The target is a DUF971 domain-containing protein from a Chloroflexota bacterium, or possibly one domain of it: MVEIMWEDGAHTTYTGEQLRWACPCAECRGEAGLPGRLSRVKALSAEELRVQDVTLVGQYALQIAFESGHATGLYTFNYLRRHLMQ

Our starting design is a minibinder of 94 residues: SQSAFAYKNITVIYNGKEFRTEEMSEIEAQIAELIDKINDAIDQGASAEEIKKLLEQLQELIEEAKRQFGDSEEFKPPEAWVEDKEKFVDKLLS

Co-folded model of the target and the binder:
């Protein structure tokens, strides 16, 4: 569970499942008309959904590493606020 | 999207670990804005050629930020993310 308290007083929480299914990296999401891996599967393993570590990137984003070894997703705070449910 | 100033004083909590953002430098705000633009362009179906151009612009900003700030903890370039995106785009254009 990742929690964020925003400057405007909002409080949002994100499960590993939410973060993994919304991963913005090219492999997961696809680009330029090529579908990503996650559009082609129905389910992911527990290791793929469990967050292993969270790291601040600059002052604008989080890098989230999953227990499966997947860590290429970069989640800007704008992306977290606009594209994931509170 | 909003300017970098909208995202200061964000507190992140994970597994007992807590960290808080501070105000971004101007170059770092430009980087964050361009990353958001790239993600929006992908969502809107931008071509591989359009995404490649945006990634090239982003790499130029990252290199400029490195010159201004070196390897300080306050600036950590998103190089792994950019490399992943470029490899994917280059595969489509080859």
């Amino acid at each position: 569970m990742v929690e964020i308290m925003w400057e405007d007083g909002a409080h949002t929480t994100y499960t590993g499942e939410q973060l993994r299914w919304a991963c913005p990296c090219a492999e997961c999401r696809g680009e330029a008309g090529l579908p990503g891996r996650l559009s082609r599967v129905k389910a992911l393993s527990a290791e793929e959904l469990r967050v292993q570590d969270v790291t601040l990137v600059g002052q604008y984003a989080l890098q989230i590493a999953f227990e499966s070894g997947h860590a290429t997703g970069l989640y800007t705070f704008n992306y977290l606020r606009r594209h994931l449910m509170q | 999207s909003q300017s970098a100033f909208a995202y200061k004083n964000i507190t992140v909590i994970y597994n007992g670990k807590e960290f808080r953002t501070e105000e971004m430098s101007e170059i770092e705000a430009q980087i964050a804005e361009l990353i958001d633009k790239i993600n929006d362009a992908i969502d809107q179906g931008a071509s591989a050629e359009e995404i490649k151009k945006l990634l090239e612009q982003l790499q130029e900003l990252i290199e400029e930020a490195k010159r201004q700030f070196g390897d300080s903890e306050e600036f950590k370039p998103p190089e792994a993310w950019v490399e992943d995106k470029e490899k994917f785009v280059d595969k489509l254009l080859s």

The site spans two kinds of surface. On one side, the binder's first strand pairs with the target's strand at Glu3 and Met5, next to a hydrophobic patch that includes target Leu62 and Phe77. On the other, the binder's first and third helices lie against target Tyr60, Leu74 and the stretch from Pro24 to Leu34. Every structure and effect we discuss is a computer prediction, and none has been confirmed by experiment.

Each substitution is in the binder, and each variant is compared with the running best, initially the starting design.

We begin with Leu92Phe, which leaves predicted binding about the same. Leucine, near the end of the third helix, rests against target Ala32 and Leu34, and phenylalanine does likewise. The larger ring finds no new partner, and we keep leucine.

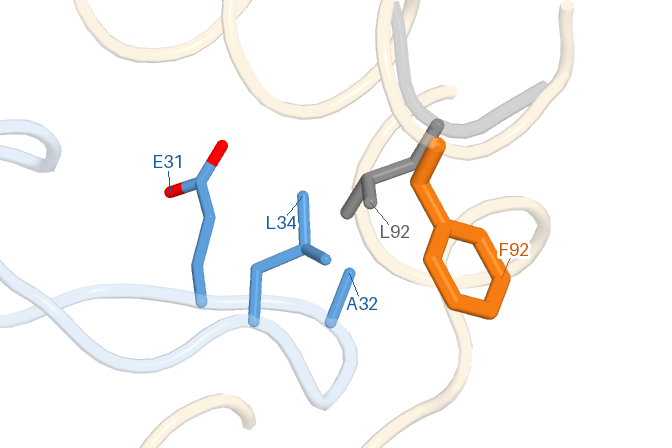
Leu92Phe beside target Glu31, Ala32 and Leu34, with the old side chain gray, the new one orange and target residues blue, as in all the close-ups. Each close-up shows one of several predicted models, with close polar atoms joined by dashes; the discussion ignores those that don't recur across predictions.

Phe19Tyr, on the second strand, is neutral in the calculation. Phenylalanine only grazes target Val54 and Leu56, whereas tyrosine forms a hydrogen bond to the backbone of Val54. Meanwhile, the salt bridge from binder Lys17 to target Asp53 disappears, so gain and loss may cancel.

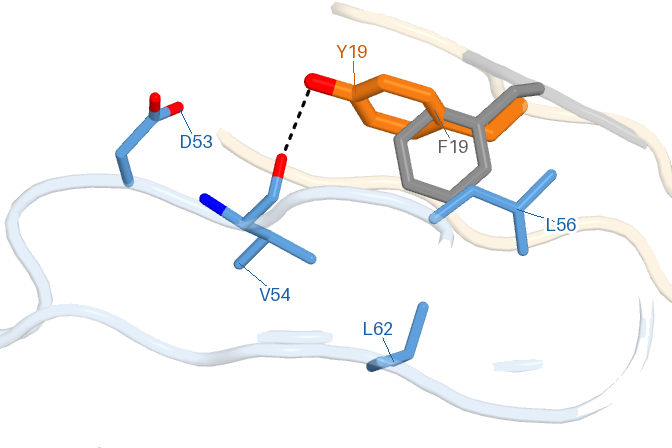
Phe19Tyr with target Asp53, Val54, Leu56 and Leu62.

With Glu22Gln, the modelled interaction is essentially unchanged. This loop residue bonds to target Gln59 through its own backbone, which glutamine does equally well. The side-chain charge appears to matter little.

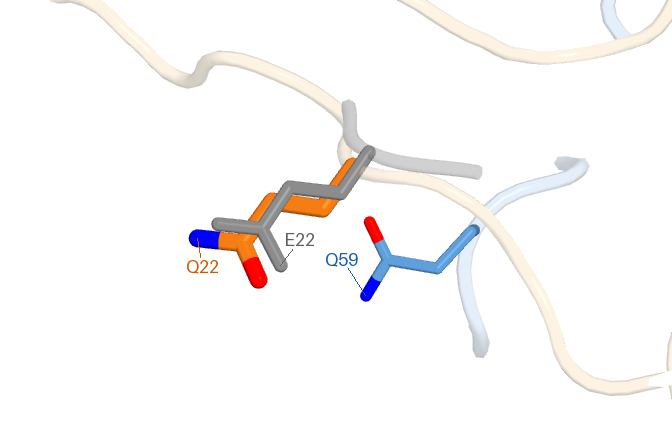
Glu22Gln next to target Gln59.

Next come Val12Arg, Met24Ser and Ala32Phe together, and they are predicted to diminish binding sharply. On the first strand, valine sits against target Leu62 and Phe77; arginine leaves them for target Val54. Serine in the loop at 24 keeps methionine's neighbors, target Gln59 and Tyr60, and adds a hydrogen bond to Tyr60.

In the first helix, phenylalanine at 32 reaches beyond alanine's partner, target Tyr60, to Val57, Gly58 and Ala61, while binder Ile35 loses its hold on target Tyr60 and Thr76. A charge at a hydrophobic patch and crowding at the helix are both plausible causes, but we cannot separate them.

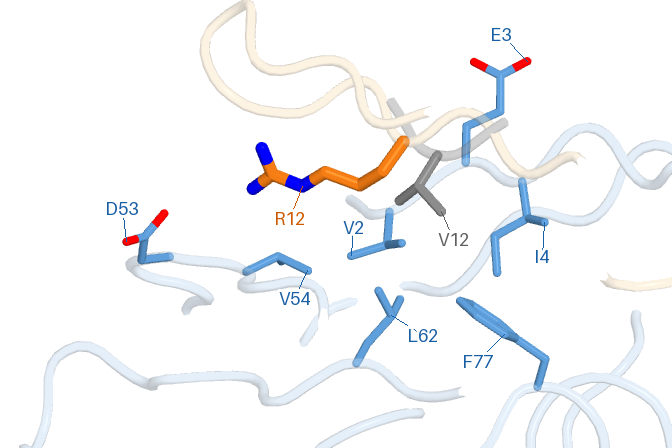
Val12Arg with nearby target residues, including Val54, Leu62 and Phe77.

The combination Lys8Gly, Asn39Arg and Trp81Phe makes little predicted difference. Glycine gives up most of lysine's loop contact with target Glu7, and binder Asn9 loses its packing there too. At 39, in the first helix, asparagine skims target Pro24 and Arg29, and arginine is just as loosely placed by Pro24, Thr76 and Tyr79. Phenylalanine at 81 preserves tryptophan's contact with target Leu74. We carry none of these forward.

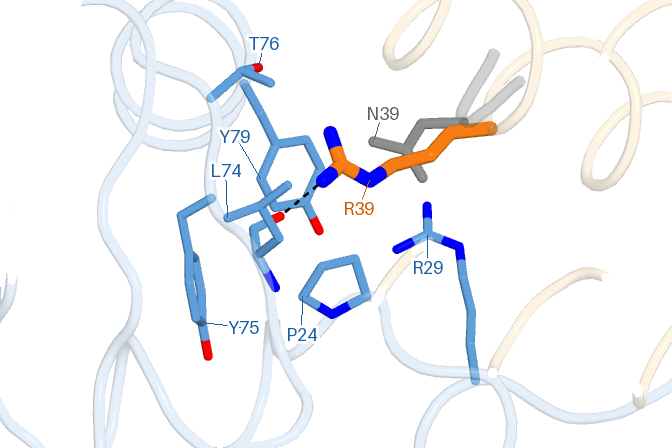
Asn39Arg among target residues including Pro24, Arg29, Thr76 and Tyr79.

For Tyr14Glu, the predicted effect is negligible. Tyrosine, on the first strand, lies along target residues Val51 to Val54 and hydrogen bonds to the backbone of Val51 and Gln52. Glutamate loses those bonds, touches target Val2 and Val54, and brings a negative charge near target Asp53. We might expect a penalty, and the contacts do not explain its absence.

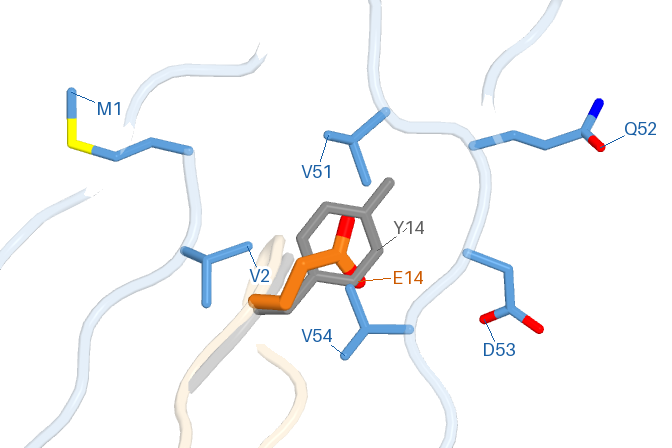
Tyr14Glu with target Val2 and the segment from Val51 to Val54.

Ala6Phe, Thr21Tyr and Val89Ala, made together, are disfavored by the calculation. Neither residue at loop position 6 has a stable contact, and alanine at 89 drops valine's faint touch on target Glu31. In the loop at 21, threonine contacts target Phe77, while tyrosine also reaches target Leu56, Gln59 and Leu62 and bonds to the backbone of Ala61.

However, binder Ile35, Asp36 and Ile42 lose their packing against target Tyr60, Asn78 and Glu31, respectively. Local gains may come at the expense of how the first helix sits, though no single substitution can be blamed.

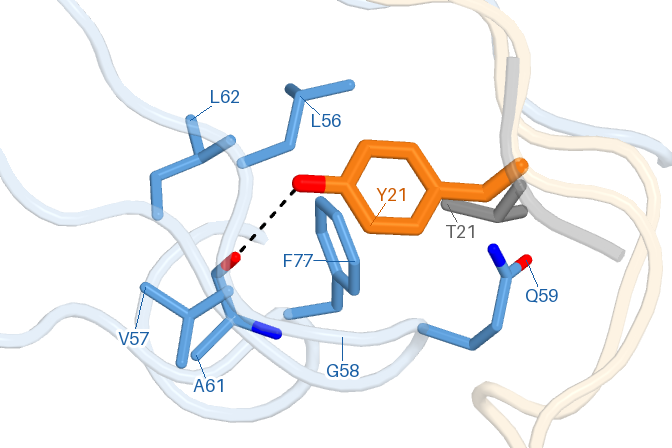
Thr21Tyr with target residues including Leu56, Gln59, Ala61, Leu62 and Phe77.

Tyr14Asp leaves the modelled interaction about where it was. Like glutamate, aspartate gives up tyrosine's hydrogen bonds, keeps contact with target Val54 and sits near the like charge of target Asp53. The two results suggest that this position contributes less than its contacts imply. Tyrosine stays.

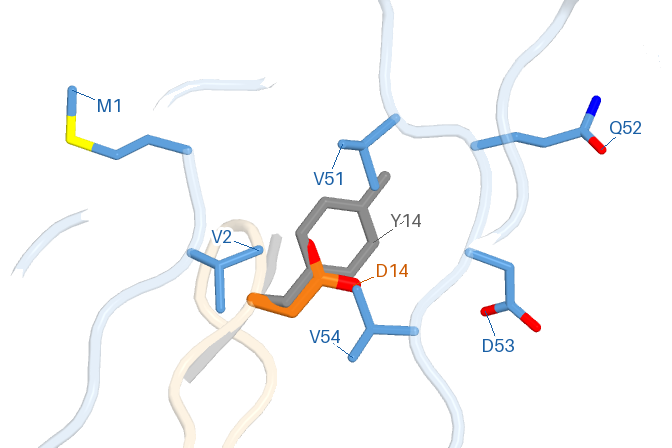
Tyr14Asp with target Val51, Gln52, Asp53 and Val54.

Now take Ile42Val, which is predicted to boost binding. Both side chains, in the first helix, lean on target Glu31, so the differences lie elsewhere. Binder Ile51 now meets target Glu31, binder Ala80 meets target Thr72, and binder Asp84 gains a hydrogen bond to the backbone of target Glu27. Trimming one methyl group may let the helices settle more closely. This variant becomes the running best.

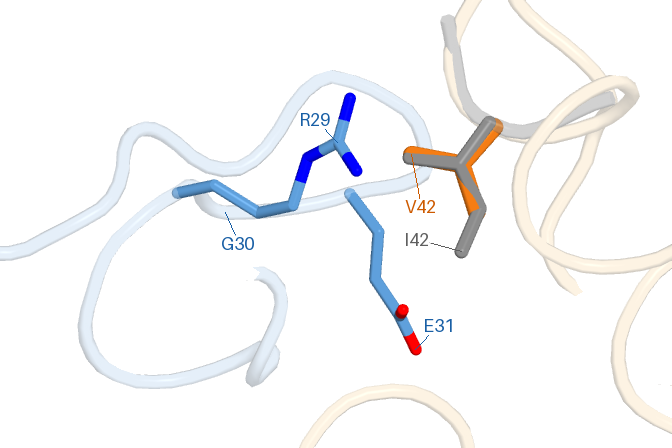
Ile42Val beside target Arg29, Gly30 and Glu31.

On this background, Phe19Tyr has no appreciable predicted effect. Phenylalanine's packing against target Val54 gives way to a hydrogen bond with that residue's backbone. Binder Lys76 gains a bond to target Gln63, and binder Phe88 loses contact with target Glu27. Once again, the added hydroxyl brings no net advantage.

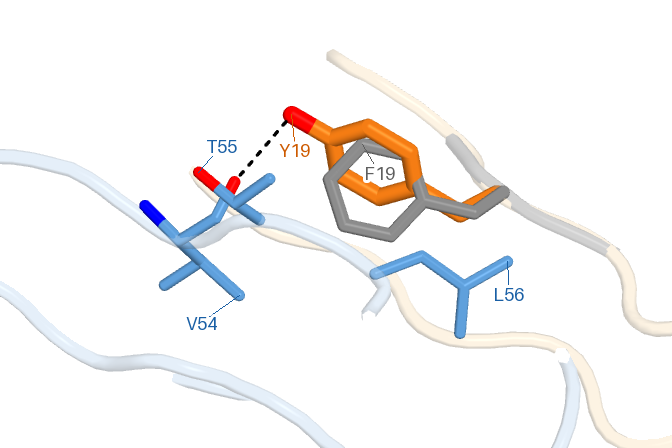
Phe19Tyr with target Val54, Thr55 and Leu56.

With Ala32Gln, the modelled interaction gets weaker. Glutamine contacts target Tyr60 just as alanine does, and binder Tyr7 even gains contacts with target Trp6 and Arg81, so no lost contact explains the result. One inference is that the helix lies too close to the target's ring for a larger side chain, which would also fit the earlier variant containing Ala32Phe.

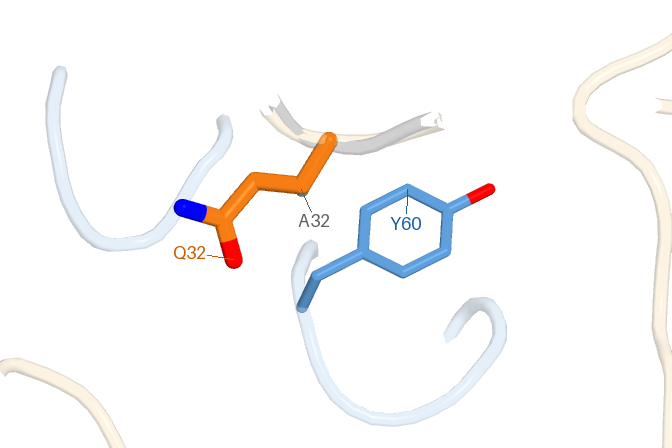
Ala32Gln against target Tyr60.

One helical turn along, Asp36Gly comes out about even in the calculation. Aspartate packs against and hydrogen bonds to target Thr76 and Asn78; glycine makes no lasting contact. Binder Ile35 also loses target Thr76, and binder Lys85 its bond to target Pro24, while binder Lys76 and Pro78 pick up target Val57. Those gains may compensate, or the polar contacts may be worth little compared with bonding to water. We retain aspartate.

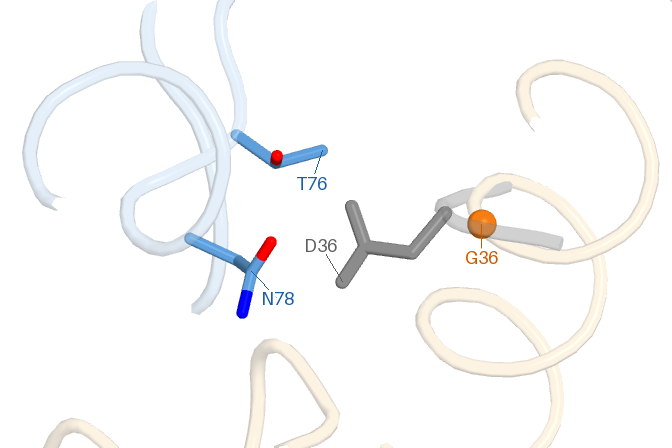
Asp36Gly with target Thr76 and Asn78.

Predicted binding holds steady with Glu23Asp. Either acid in this loop only brushes target Gln59, so shortening the side chain changes little at the interface.

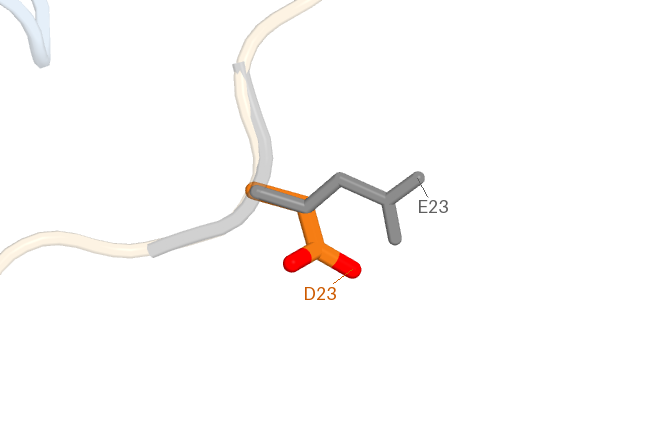
Glu23Asp, with no target residue near enough to be drawn.

The calculation is indifferent to Lys8Tyr. Tyrosine lies against target Glu7 more fully than lysine does, and binder Tyr7 and Glu28 gain packing, but binder Asn9 loses a hydrogen bond to target Glu7. This loop seems able to trade contacts without much consequence.

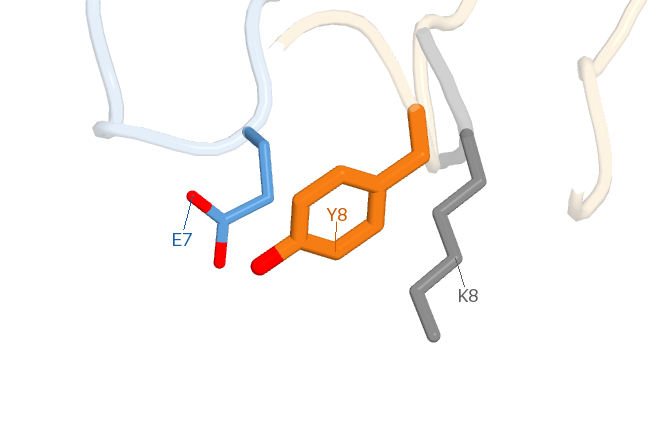
Lys8Tyr next to target Glu7.

We turn to Lys85His, in the third helix, and the predicted effect is positive. Lysine makes a salt bridge with target Glu31 and a hydrogen bond to the backbone of target Pro24. Histidine instead lays its ring against target Cys25 and Ala26 and hydrogen bonds to target Arg29 and Glu31.

Around it, binder Trp81 takes over the bond to Pro24, and binder Asn39 bonds to target Arg29, which loses its salt bridge with binder Asp43. A compact ring that can both donate and accept hydrogen bonds seems well suited to this mix of charges. His85 joins Val42 in the running best.

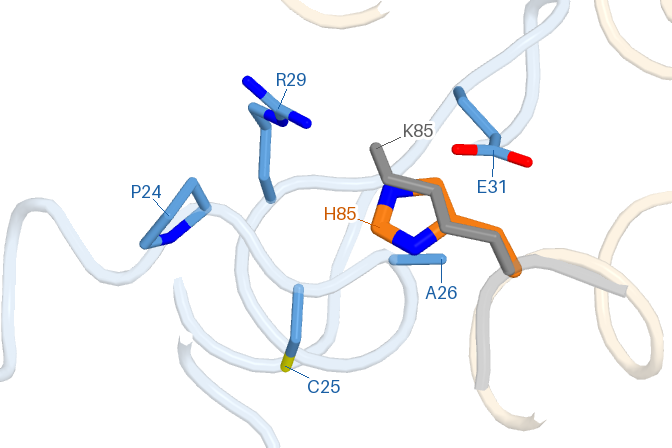
Lys85His with target Pro24, Cys25, Ala26, Arg29 and Glu31.

His85Tyr is predicted to diminish binding. Tyrosine keeps the packing on target Cys25 and Ala26 and bonds to the backbone of Pro24, but gives up histidine's bonds to target Arg29 and Glu31. Binder Val42 also loses contact with Glu31. Lysine offers a polar link to Glu31 and tyrosine offers ring packing, so histidine's advantage may be that it supplies both.

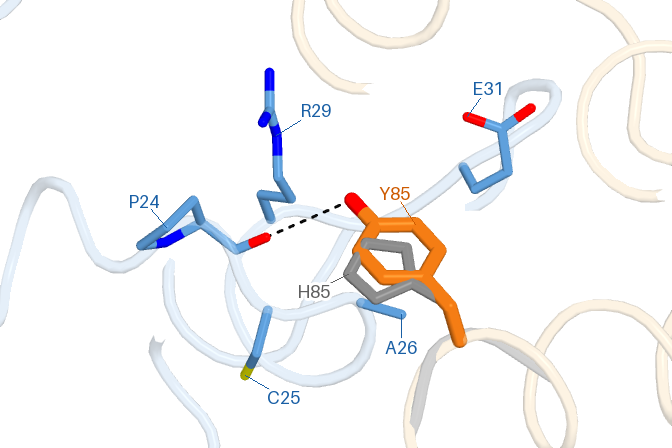
His85Tyr with target Pro24, Cys25, Ala26, Arg29 and Glu31.

When Ala6Met, Glu22Gly and Asn39Phe are combined, the predicted effect is negative. Methionine reaches target Arg81, where alanine had no regular partner, and glycine preserves the backbone bond to target Gln59. Phenylalanine exchanges asparagine's hydrogen bond to target Arg29 for packing against target Pro24 and Tyr79. Binder Trp81 loses its bond to Pro24 and binder Val42 its contact with Arg29, although the salt bridge from binder Asp43 returns. This variant alone cannot tell us which substitution is responsible.

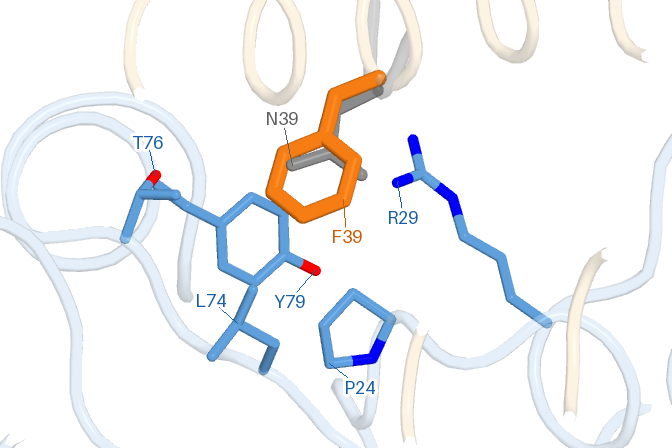
Asn39Phe with target residues including Pro24, Arg29 and Tyr79.

Asn39Phe by itself is disfavored by the calculation. Again the ring moves onto target Pro24 and Tyr79, the bond to target Arg29 goes, and binder Trp81 loses its bond to Pro24 as the Asp43 salt bridge returns. So this substitution is enough to cause a predicted loss. A rigid, nonpolar ring probably disturbs the polar network here. The flexible, polar arginine was tolerated, though in a combined variant and before that network formed.

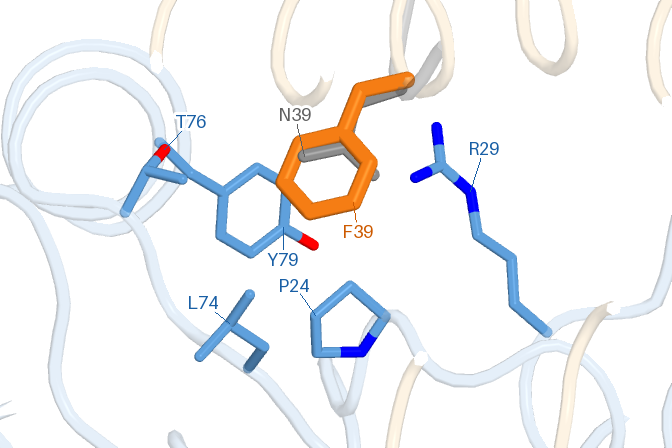
Asn39Phe as a single substitution, with target residues including Pro24, Arg29 and Tyr79.

With Phe5Lys, Phe19Ile and Asp84Met, the modelled interaction gets stronger. At loop position 5, a glancing contact with target Glu7 disappears. At 19, isoleucine sits against target Val54 and Leu56, which phenylalanine scarcely reaches in the running best; its branched side chain is also well suited to a strand.

In the third helix, Asp84 bonds to the backbone of target Ala26 and Glu27, but holds its charge near that of Glu27. Methionine gives up those bonds, removes the repulsion and packs against target Cys25, Glu27 and Thr72. Elsewhere, binder Tyr7 gains contacts with target Trp6, Asn78 and Arg81, while binder His85 loses target Cys25. Better packing and charge relief could both contribute, so the credit belongs to the set, and all three are carried forward.

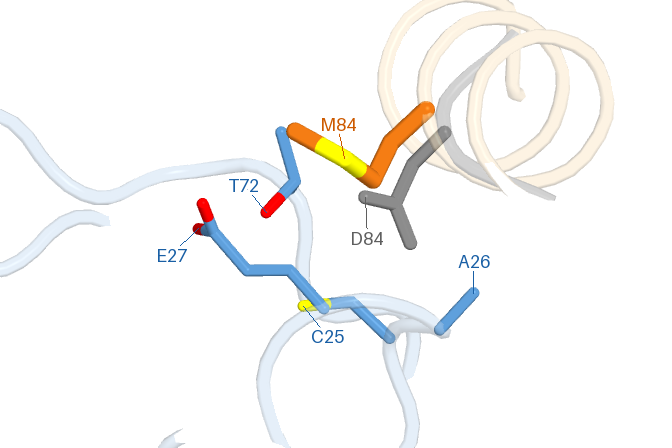
Asp84Met with target Cys25, Ala26, Glu27 and Thr72.

That variant is the best overall, carrying Phe5Lys, Phe19Ile, Ile42Val, Asp84Met and Lys85His. Its predicted binding is far stronger than that of the starting design, and its interface is modelled with confidence.

Here is its sequence: SQSAKAYKNITVIYNGKEIRTEEMSEIEAQIAELIDKINDAVDQGASAEEIKKLLEQLQELIEEAKRQFGDSEEFKPPEAWVEMHEKFVDKLLS

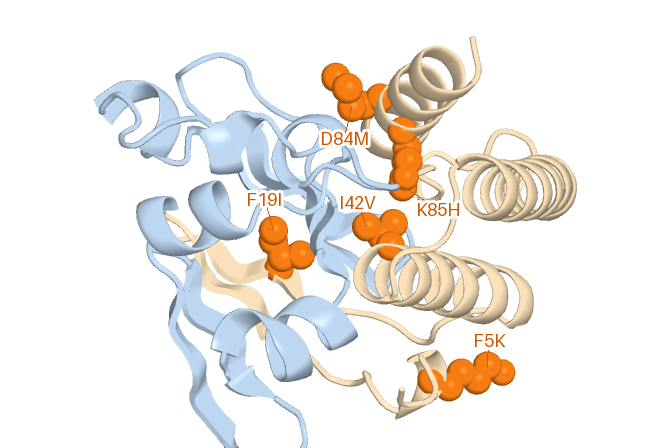
The whole final complex, with the target pale blue, the binder pale orange and side chains that differ from the start as orange spheres.

So what does this target want from a binder? The favored design pairs binder Thr11 and Ile13 with the target's strand, and places hydrophobic Ile10 and Val12 against the patch around target Phe77. Binder Ile31, Ala32 and Ile35 meet target Tyr60, while Trp81 and Phe88 cover the surface from target Leu74 across to Leu34. Most of these positions were never varied alone, so their roles are read from the models.

The clearest preferences in the predictions are for a small residue at binder position 32, valine over isoleucine at 42, polar asparagine over phenylalanine at 39, and histidine at 85, where it can both pack and hydrogen bond to target Glu31. Isoleucine at 19 and an uncharged methionine at 84 are favored as part of a set with Lys5. Binder positions 8, 14, 22, 23, 36 and 92 tolerate the substitutions tried.

The predictions argue against a larger side chain at 32, phenylalanine at 39 and tyrosine at 85. Less certainly, because the evidence comes from combined variants, they discourage a charge at 12, a bulky ring at 21 and an acid facing target Glu27. Throughout, an added contact is no guarantee of a predicted gain, and what happens to the neighboring residues deserves as much attention as the substituted side chain.